Client: The target is an MPN domain-containing protein from Sphingomonas: MTAALKERVSDRQSIHDWKTLADYLRCVIGHSTAEHFRVLYMDSGNKLIADETLAIGTYDSVEVFPREVLSKALLCGAAAIVLAHNHPSGNAEPSIADVRMTRRIMALAKELNIDVHDHIIVTRQGQSSLRTLGLMRP

The starting minibinder is: FARYRKRVPEGVFRRLERRMMRRFNRILDAYDRSSGSGADEERLLRALRRFNREMVAAFEAAARA

Consultant: Every structure and binding effect discussed here is predicted, not measured.

Client: The first variant mutates binder tyrosines 4 and 31 to phenylalanine. Tyr4 has no lasting target contact; Tyr31 rests against target Arg104 and Leu108. Which way, if any, does binding move?

Consultant: Predicted binding stays put, so the starting design remains the incumbent. Phe4 stays unengaged, Phe31 keeps both partners, and binder Leu45 gains target Ala107. Both hydroxyls appear dispensable.

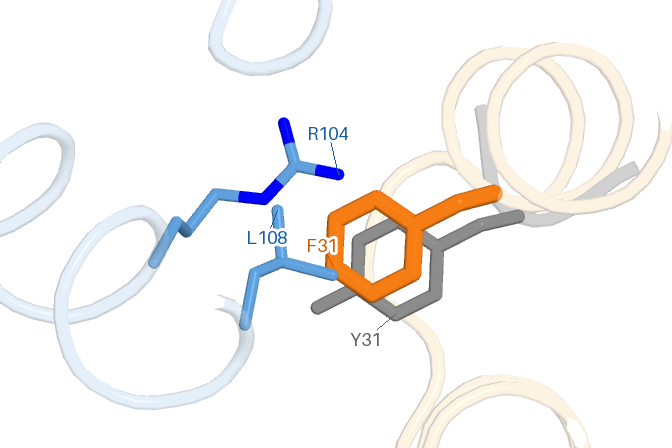
Tyrosine 31 (gray) to phenylalanine (orange), with target Arg104 and Leu108 in blue. These views use one predicted model apiece and draw its polar contacts as dashes; the text goes by what most predictions agree on, which may be fewer bonds.

Client: Take phenylalanine 24 to valine with leucine 48 to tyrosine. Phe24 touches target Leu70, Ser71 and Leu74; Leu48 touches target Leu108, Glu111 and Leu112. Better, worse or tie?

Consultant: Far worse, with no reliable binding arrangement predicted. Valine may leave a hollow, or tyrosine may crowd its neighbours.

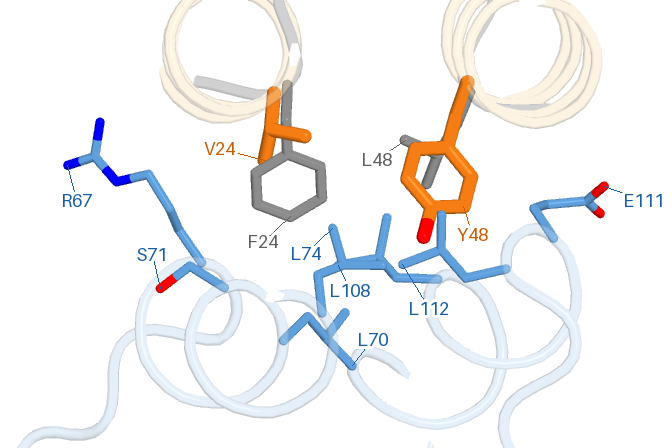
Phenylalanine 24 to valine and leucine 48 to tyrosine, overlaid on the earlier pose near target Leu70 and Leu112.

Client: Binder Leu28 lies against target Arg67 and Leu108. Does leucine 28 to tryptophan retain, exceed or fall short of the incumbent's binding?

Consultant: It is predicted to exceed it, and becomes the incumbent. Trp28 keeps both partners and adds target Pro66, so its broad ring probably fills the site better. Binder Asn25, Glu41 and Phe51 also engage target Arg67, Arg104 and Leu74 respectively, while Leu48 leaves target Glu111.

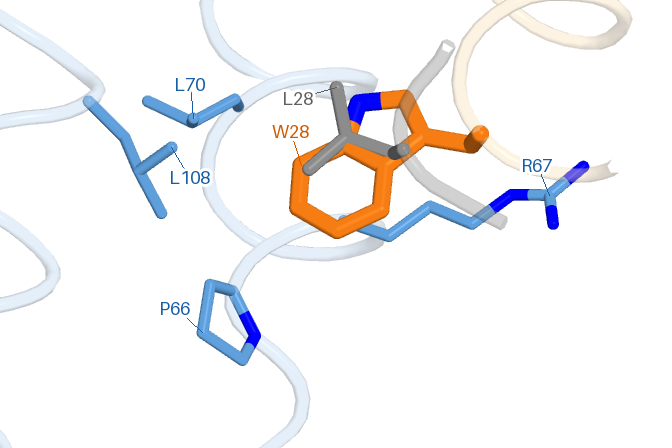
Leucine 28 to tryptophan, beside target Pro66, Arg67 and Leu108.

Client: Consider alanine 2 to glycine with phenylalanine 24 to tyrosine. Ala2 only grazes target Leu74 through Gly77; Phe24 meets target Leu70, Ser71 and Leu74. Where does binding go?

Consultant: Upward in the predictions, making this the incumbent. Gly2 forms a backbone hydrogen bond with target Leu74. Tyr24 keeps the ring's contacts and hydrogen-bonds to the backbone of target Arg67 and Ser71. These bonds may outweigh packing lost by binder Leu48 and Met55, though neither mutation can claim sole credit.

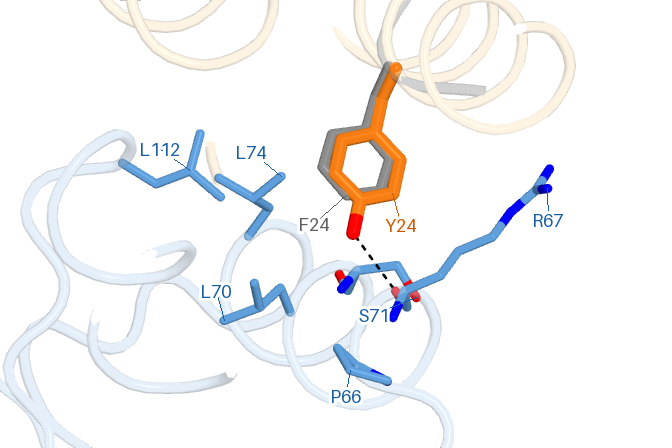
Phenylalanine 24 to tyrosine, among target Arg67, Leu70, Ser71 and Leu74.

Client: How would you tag tyrosine 24 to arginine with arginine 49 to valine? Tyr24 makes those backbone bonds, and Arg49 forms a salt bridge with target Glu111.

Consultant: Much worse: no convincing complex is predicted. Arginine plausibly suits the leucine-lined site poorly and may repel target Arg67, but the two mutations are not separated.

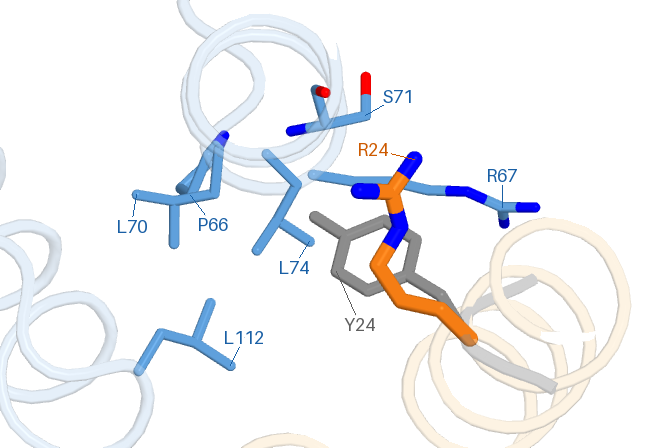
Tyrosine 24 to arginine, overlaid on the earlier pose near target Arg67 and Leu70.

Client: Binder Phe51 contacts target Leu74 and Leu112. Does phenylalanine 51 to tyrosine match, beat or trail the incumbent?

Consultant: It roughly matches it in predicted binding and is not kept. Tyr51 touches only target Leu112, suggesting that the other contact matters little.

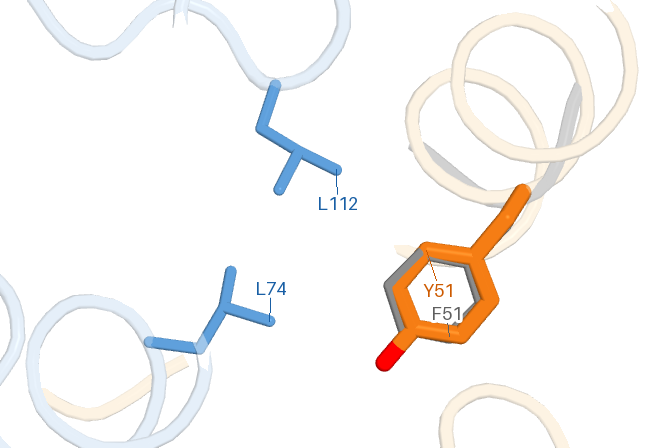
Phenylalanine 51 to tyrosine, beside target Leu74 and Leu112.

Client: Next is tyrosine 24 to phenylalanine with asparagine 25 to aspartate. Both existing residues hydrogen-bond to target Arg67, and Tyr24 also to target Ser71. Which way does binding shift?

Consultant: Downward, as modelled. Asp25 forms a salt bridge with target Arg67, and Phe24 preserves the ring's packing but loses the backbone bonds. The missing hydroxyl is a plausible cause.

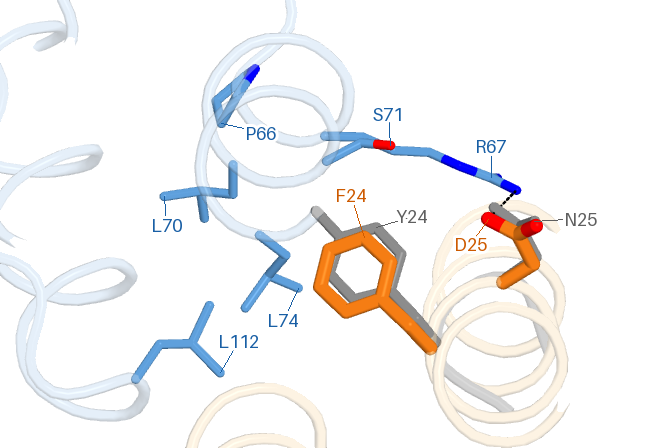
Tyrosine 24 to phenylalanine and asparagine 25 to aspartate, near target Arg67 and Ser71.

Client: Tag phenylalanine 1 to methionine with leucine 45 to lysine. Phe1 touches target Leu74 and Leu75; Leu45, in the third helix, touches target Ala107, Leu108 and Glu111.

Consultant: Far better by prediction, and the new incumbent. Met1 keeps only target Leu74, including a backbone bond, and Lys45 keeps only target Glu111. Lysine may complement that glutamate's charge, but no salt bridge appears, and the contacts do not explain so large a gain.

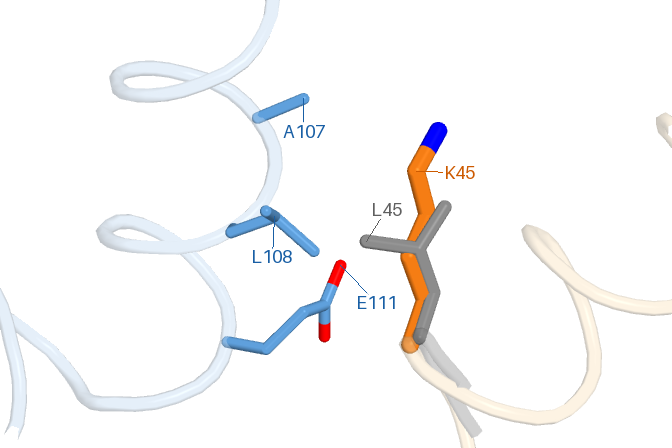
Leucine 45 to lysine, beside target Ala107, Leu108 and Glu111.

Client: Binder Asp32 has a salt bridge with target Arg67. Does aspartate 32 to leucine retain, exceed or fall short of the incumbent's binding?

Consultant: It is expected to retain it, so the incumbent stays. Leu32 merely brushes that arginine; perhaps binder Asp29 already supplies enough negative charge.

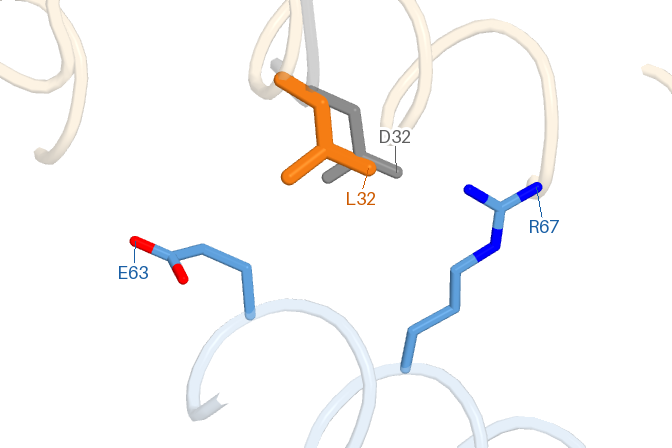
Aspartate 32 to leucine, near target Glu63 and Arg67.

Client: Binder Glu41 has a salt bridge with target Arg104. In what direction does glutamate 41 to methionine move binding?

Consultant: No real movement is predicted, and the incumbent stands. Met41 hardly reaches target Arg104 and Leu108, so this bridge also seems optional.

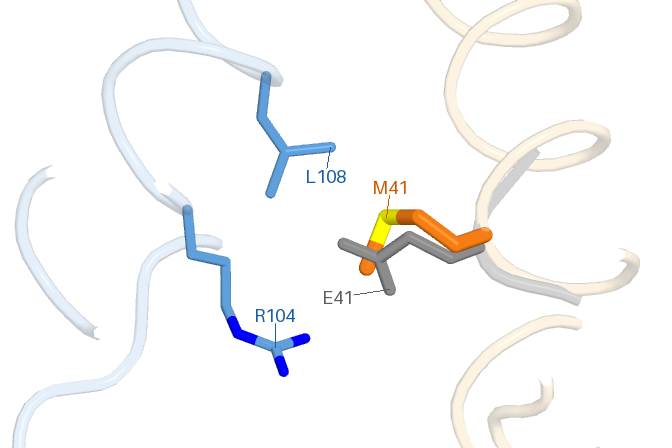
Glutamate 41 to methionine, near target Arg104 and Leu108.

Client: Glutamate 41 to phenylalanine with arginine 49 to glutamine replaces the salt-bridge partners of target Arg104 and Glu111. Better, worse or tie?

Consultant: A computed tie, so neither is kept. Phe41 lies against target Arg104, Ala107 and Leu108, while Gln49 hydrogen-bonds to target Glu111. These contacts apparently offer no net advantage.

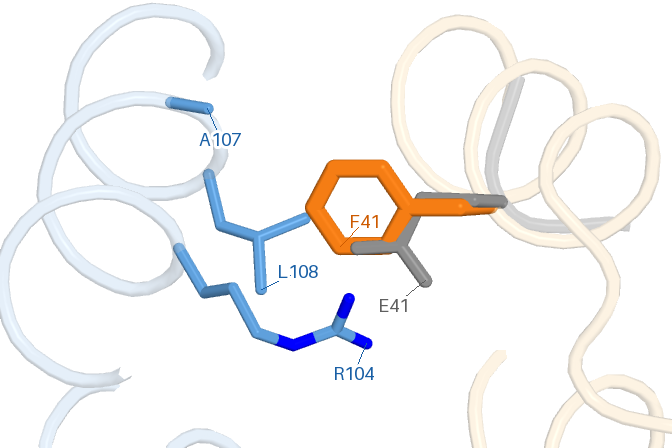
Glutamate 41 to phenylalanine, beside target Arg104, Ala107 and Leu108.

Client: How does arginine 49 to alanine, again changing the partner of target Glu111, compare with the incumbent?

Consultant: It retains the predicted binding without displacing the incumbent. Ala49 still touches that glutamate, and the lost salt bridge seems to contribute little.

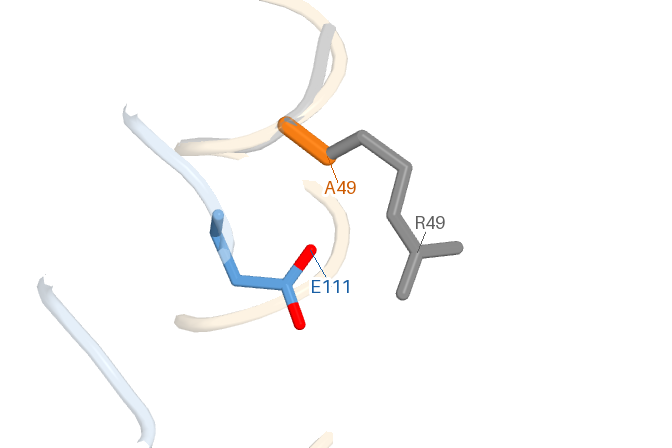
Arginine 49 to alanine, beside target Glu111.

Client: Where does binding go with glutamate 41 to valine, at the bridge to target Arg104?

Consultant: It stays level in the predictions, so Glu41 remains. Val41 rests against that arginine without pairing charges, further suggesting a tolerant position.

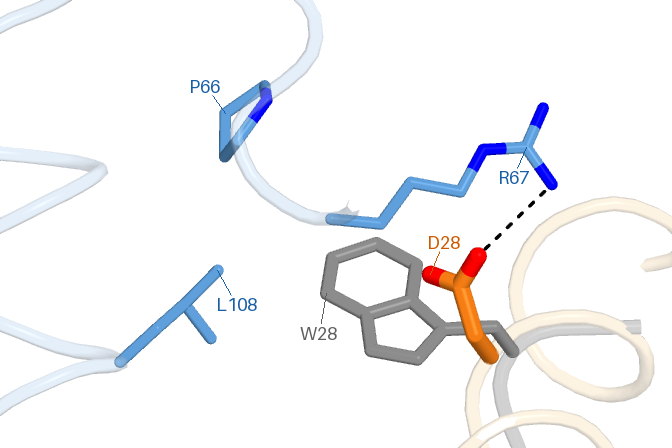
Glutamate 41 to valine is not pictured here; this view shows tryptophan 28 to aspartate, beside target Pro66, Arg67 and Leu108.

Client: That answer concerns the variant following this one, so in proper order, first take tryptophan 28 to aspartate with lysine 45 to threonine. Trp28 covers target Pro66, Arg67 and Leu108; Lys45 touches target Glu111. Better, worse or tie?

Consultant: Far worse, as predicted. Thr45 keeps its partner and Asp28 forms a salt bridge with target Arg67, but loses the other two contacts. Binder Tyr24 and Asn25 each lose a hydrogen bond, so the large ring may support its neighbours too. The incumbent stays, and glutamate 41 to valine then ties with it as described.

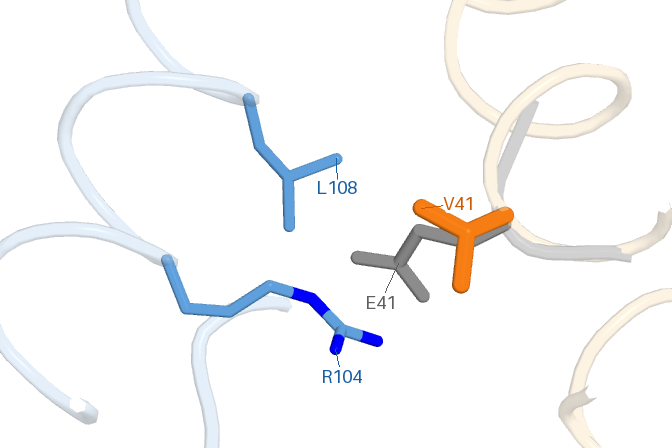
Glutamate 41 to valine, near target Arg104 and Leu108.

Client: Binder Leu48 and Asn52 both touch target Leu112. Does leucine 48 to valine with asparagine 52 to methionine match, beat or trail the incumbent?

Consultant: It trails in predicted binding. Both keep that leucine, Val48 adds target Glu111 and Met52 adds target Asn113, while binder Lys45 loses its glutamate contact. The fit may be poorer, but the contacts give no clear cause.

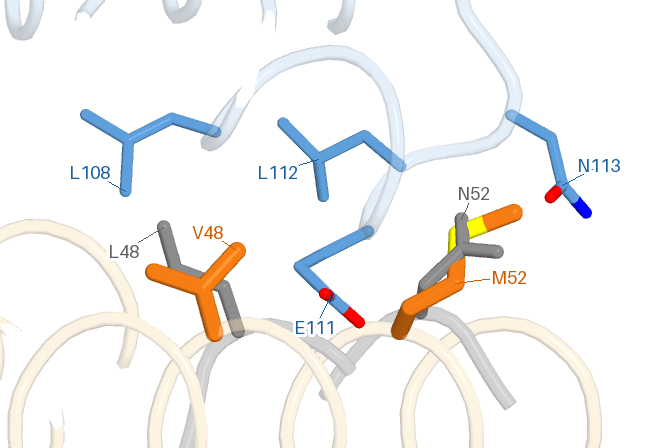
Leucine 48 to valine and asparagine 52 to methionine, near target Glu111, Leu112 and Asn113.

Client: Which way does tyrosine 24 to lysine with arginine 49 to proline move binding? Tyr24 bonds to the target backbone, and Arg49 pairs with target Glu111.

Consultant: Sharply downward, with no dependable placement predicted. Lysine lacks the ring and hydroxyl, and proline may disrupt the binder's third helix.

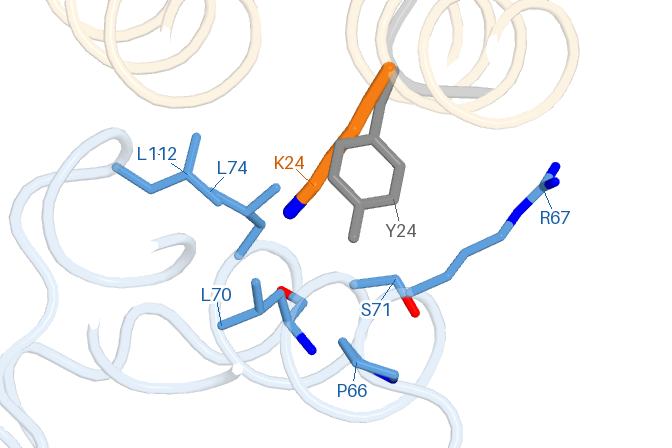
Tyrosine 24 to lysine, overlaid on the earlier pose near target Arg67, Ser71 and Leu74.

Client: Tag valine 8 to isoleucine with asparagine 25 to aspartate. Val8, in a loop, has no stable target contact; Asn25 hydrogen-bonds to target Arg67.

Consultant: A predicted tie, and the incumbent stays. Ile8 remains unengaged, and Asp25 forms a salt bridge with that arginine. Since Asp25 seems tolerated, its earlier pairing with Phe24 probably suffers from the missing hydroxyl.

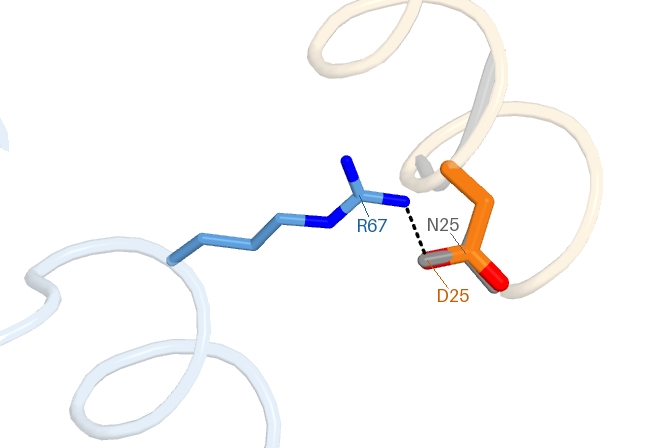
Asparagine 25 to aspartate, beside target Arg67.

Client: Tyrosine 24 to glutamine with tryptophan 28 to glutamate replaces rings that cover target Pro66, Arg67, Leu70, Ser71, Leu74 and Leu108. Does this retain, exceed or fall short of the incumbent's binding?

Consultant: It falls far short, and no trustworthy complex is predicted. Flexible polar chains probably cannot replace rings on this largely hydrophobic surface.

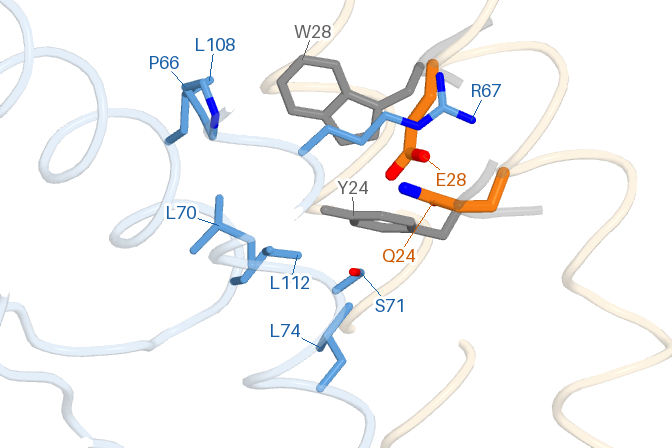
Tyrosine 24 to glutamine and tryptophan 28 to glutamate, overlaid on the earlier pose near target Arg67, Leu70 and Leu108.

Client: Where does aspartate 32 to threonine with glutamate 41 to aspartate take binding? The existing residues bridge to target Arg67 and Arg104 respectively.

Consultant: Downward, by prediction. Thr32 has no persistent contact, while Asp41 keeps its bridge. Other variants lose either bridge harmlessly, so the contacts leave this unexplained.

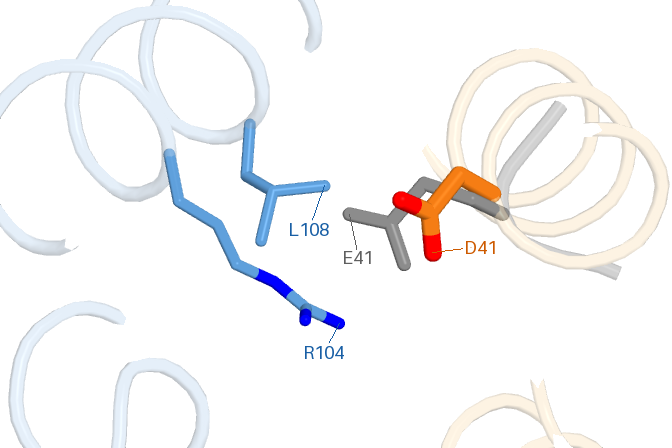
Glutamate 41 to aspartate, near target Arg104 and Leu108.

Client: Which design is best overall?

Consultant: The one carrying Met1, Gly2, Tyr24, Trp28 and Lys45, predicted to bind far better than the start: MGRYRKRVPEGVFRRLERRMMRRYNRIWDAYDRSSGSGADEERLKRALRRFNREMVAAFEAAARA

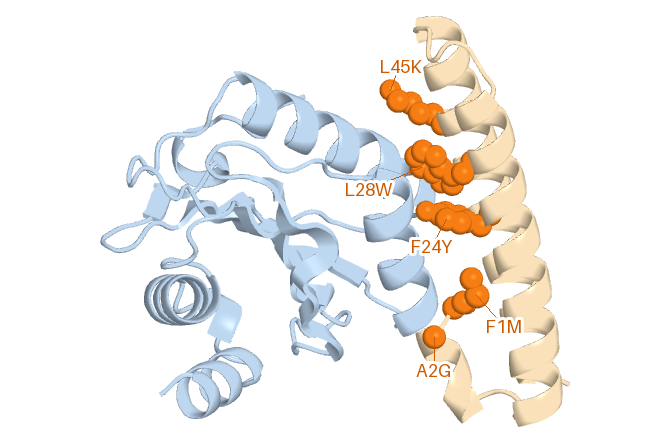
The final complex, with the target pale blue, the binder pale orange and mutated side chains as orange spheres.

Client: What does this target want from a binder?

Consultant: The predictions favor two aromatic residues on the binder's second helix: Tyr24, packing against target Leu70 and Leu74 while hydrogen-bonding to nearby backbone, and Trp28, spanning target Pro66, Arg67 and Leu108. Around them, binder Met1 and Gly2 bond to the backbone of target Leu74, and binder Leu48, Phe51 and Asn52 cover target Leu112. Met1 and Lys45 are favored as a pair.

Salt bridges from binder positions 32, 41 and 49 look individually expendable, although Thr32 with Asp41 is disfavored, as is Val48 with Met52. Above all, avoid giving up the rings at 24 and 28: every variant that replaces one with a small, polar or charged nonaromatic residue, always alongside another mutation, is predicted to bind far worse.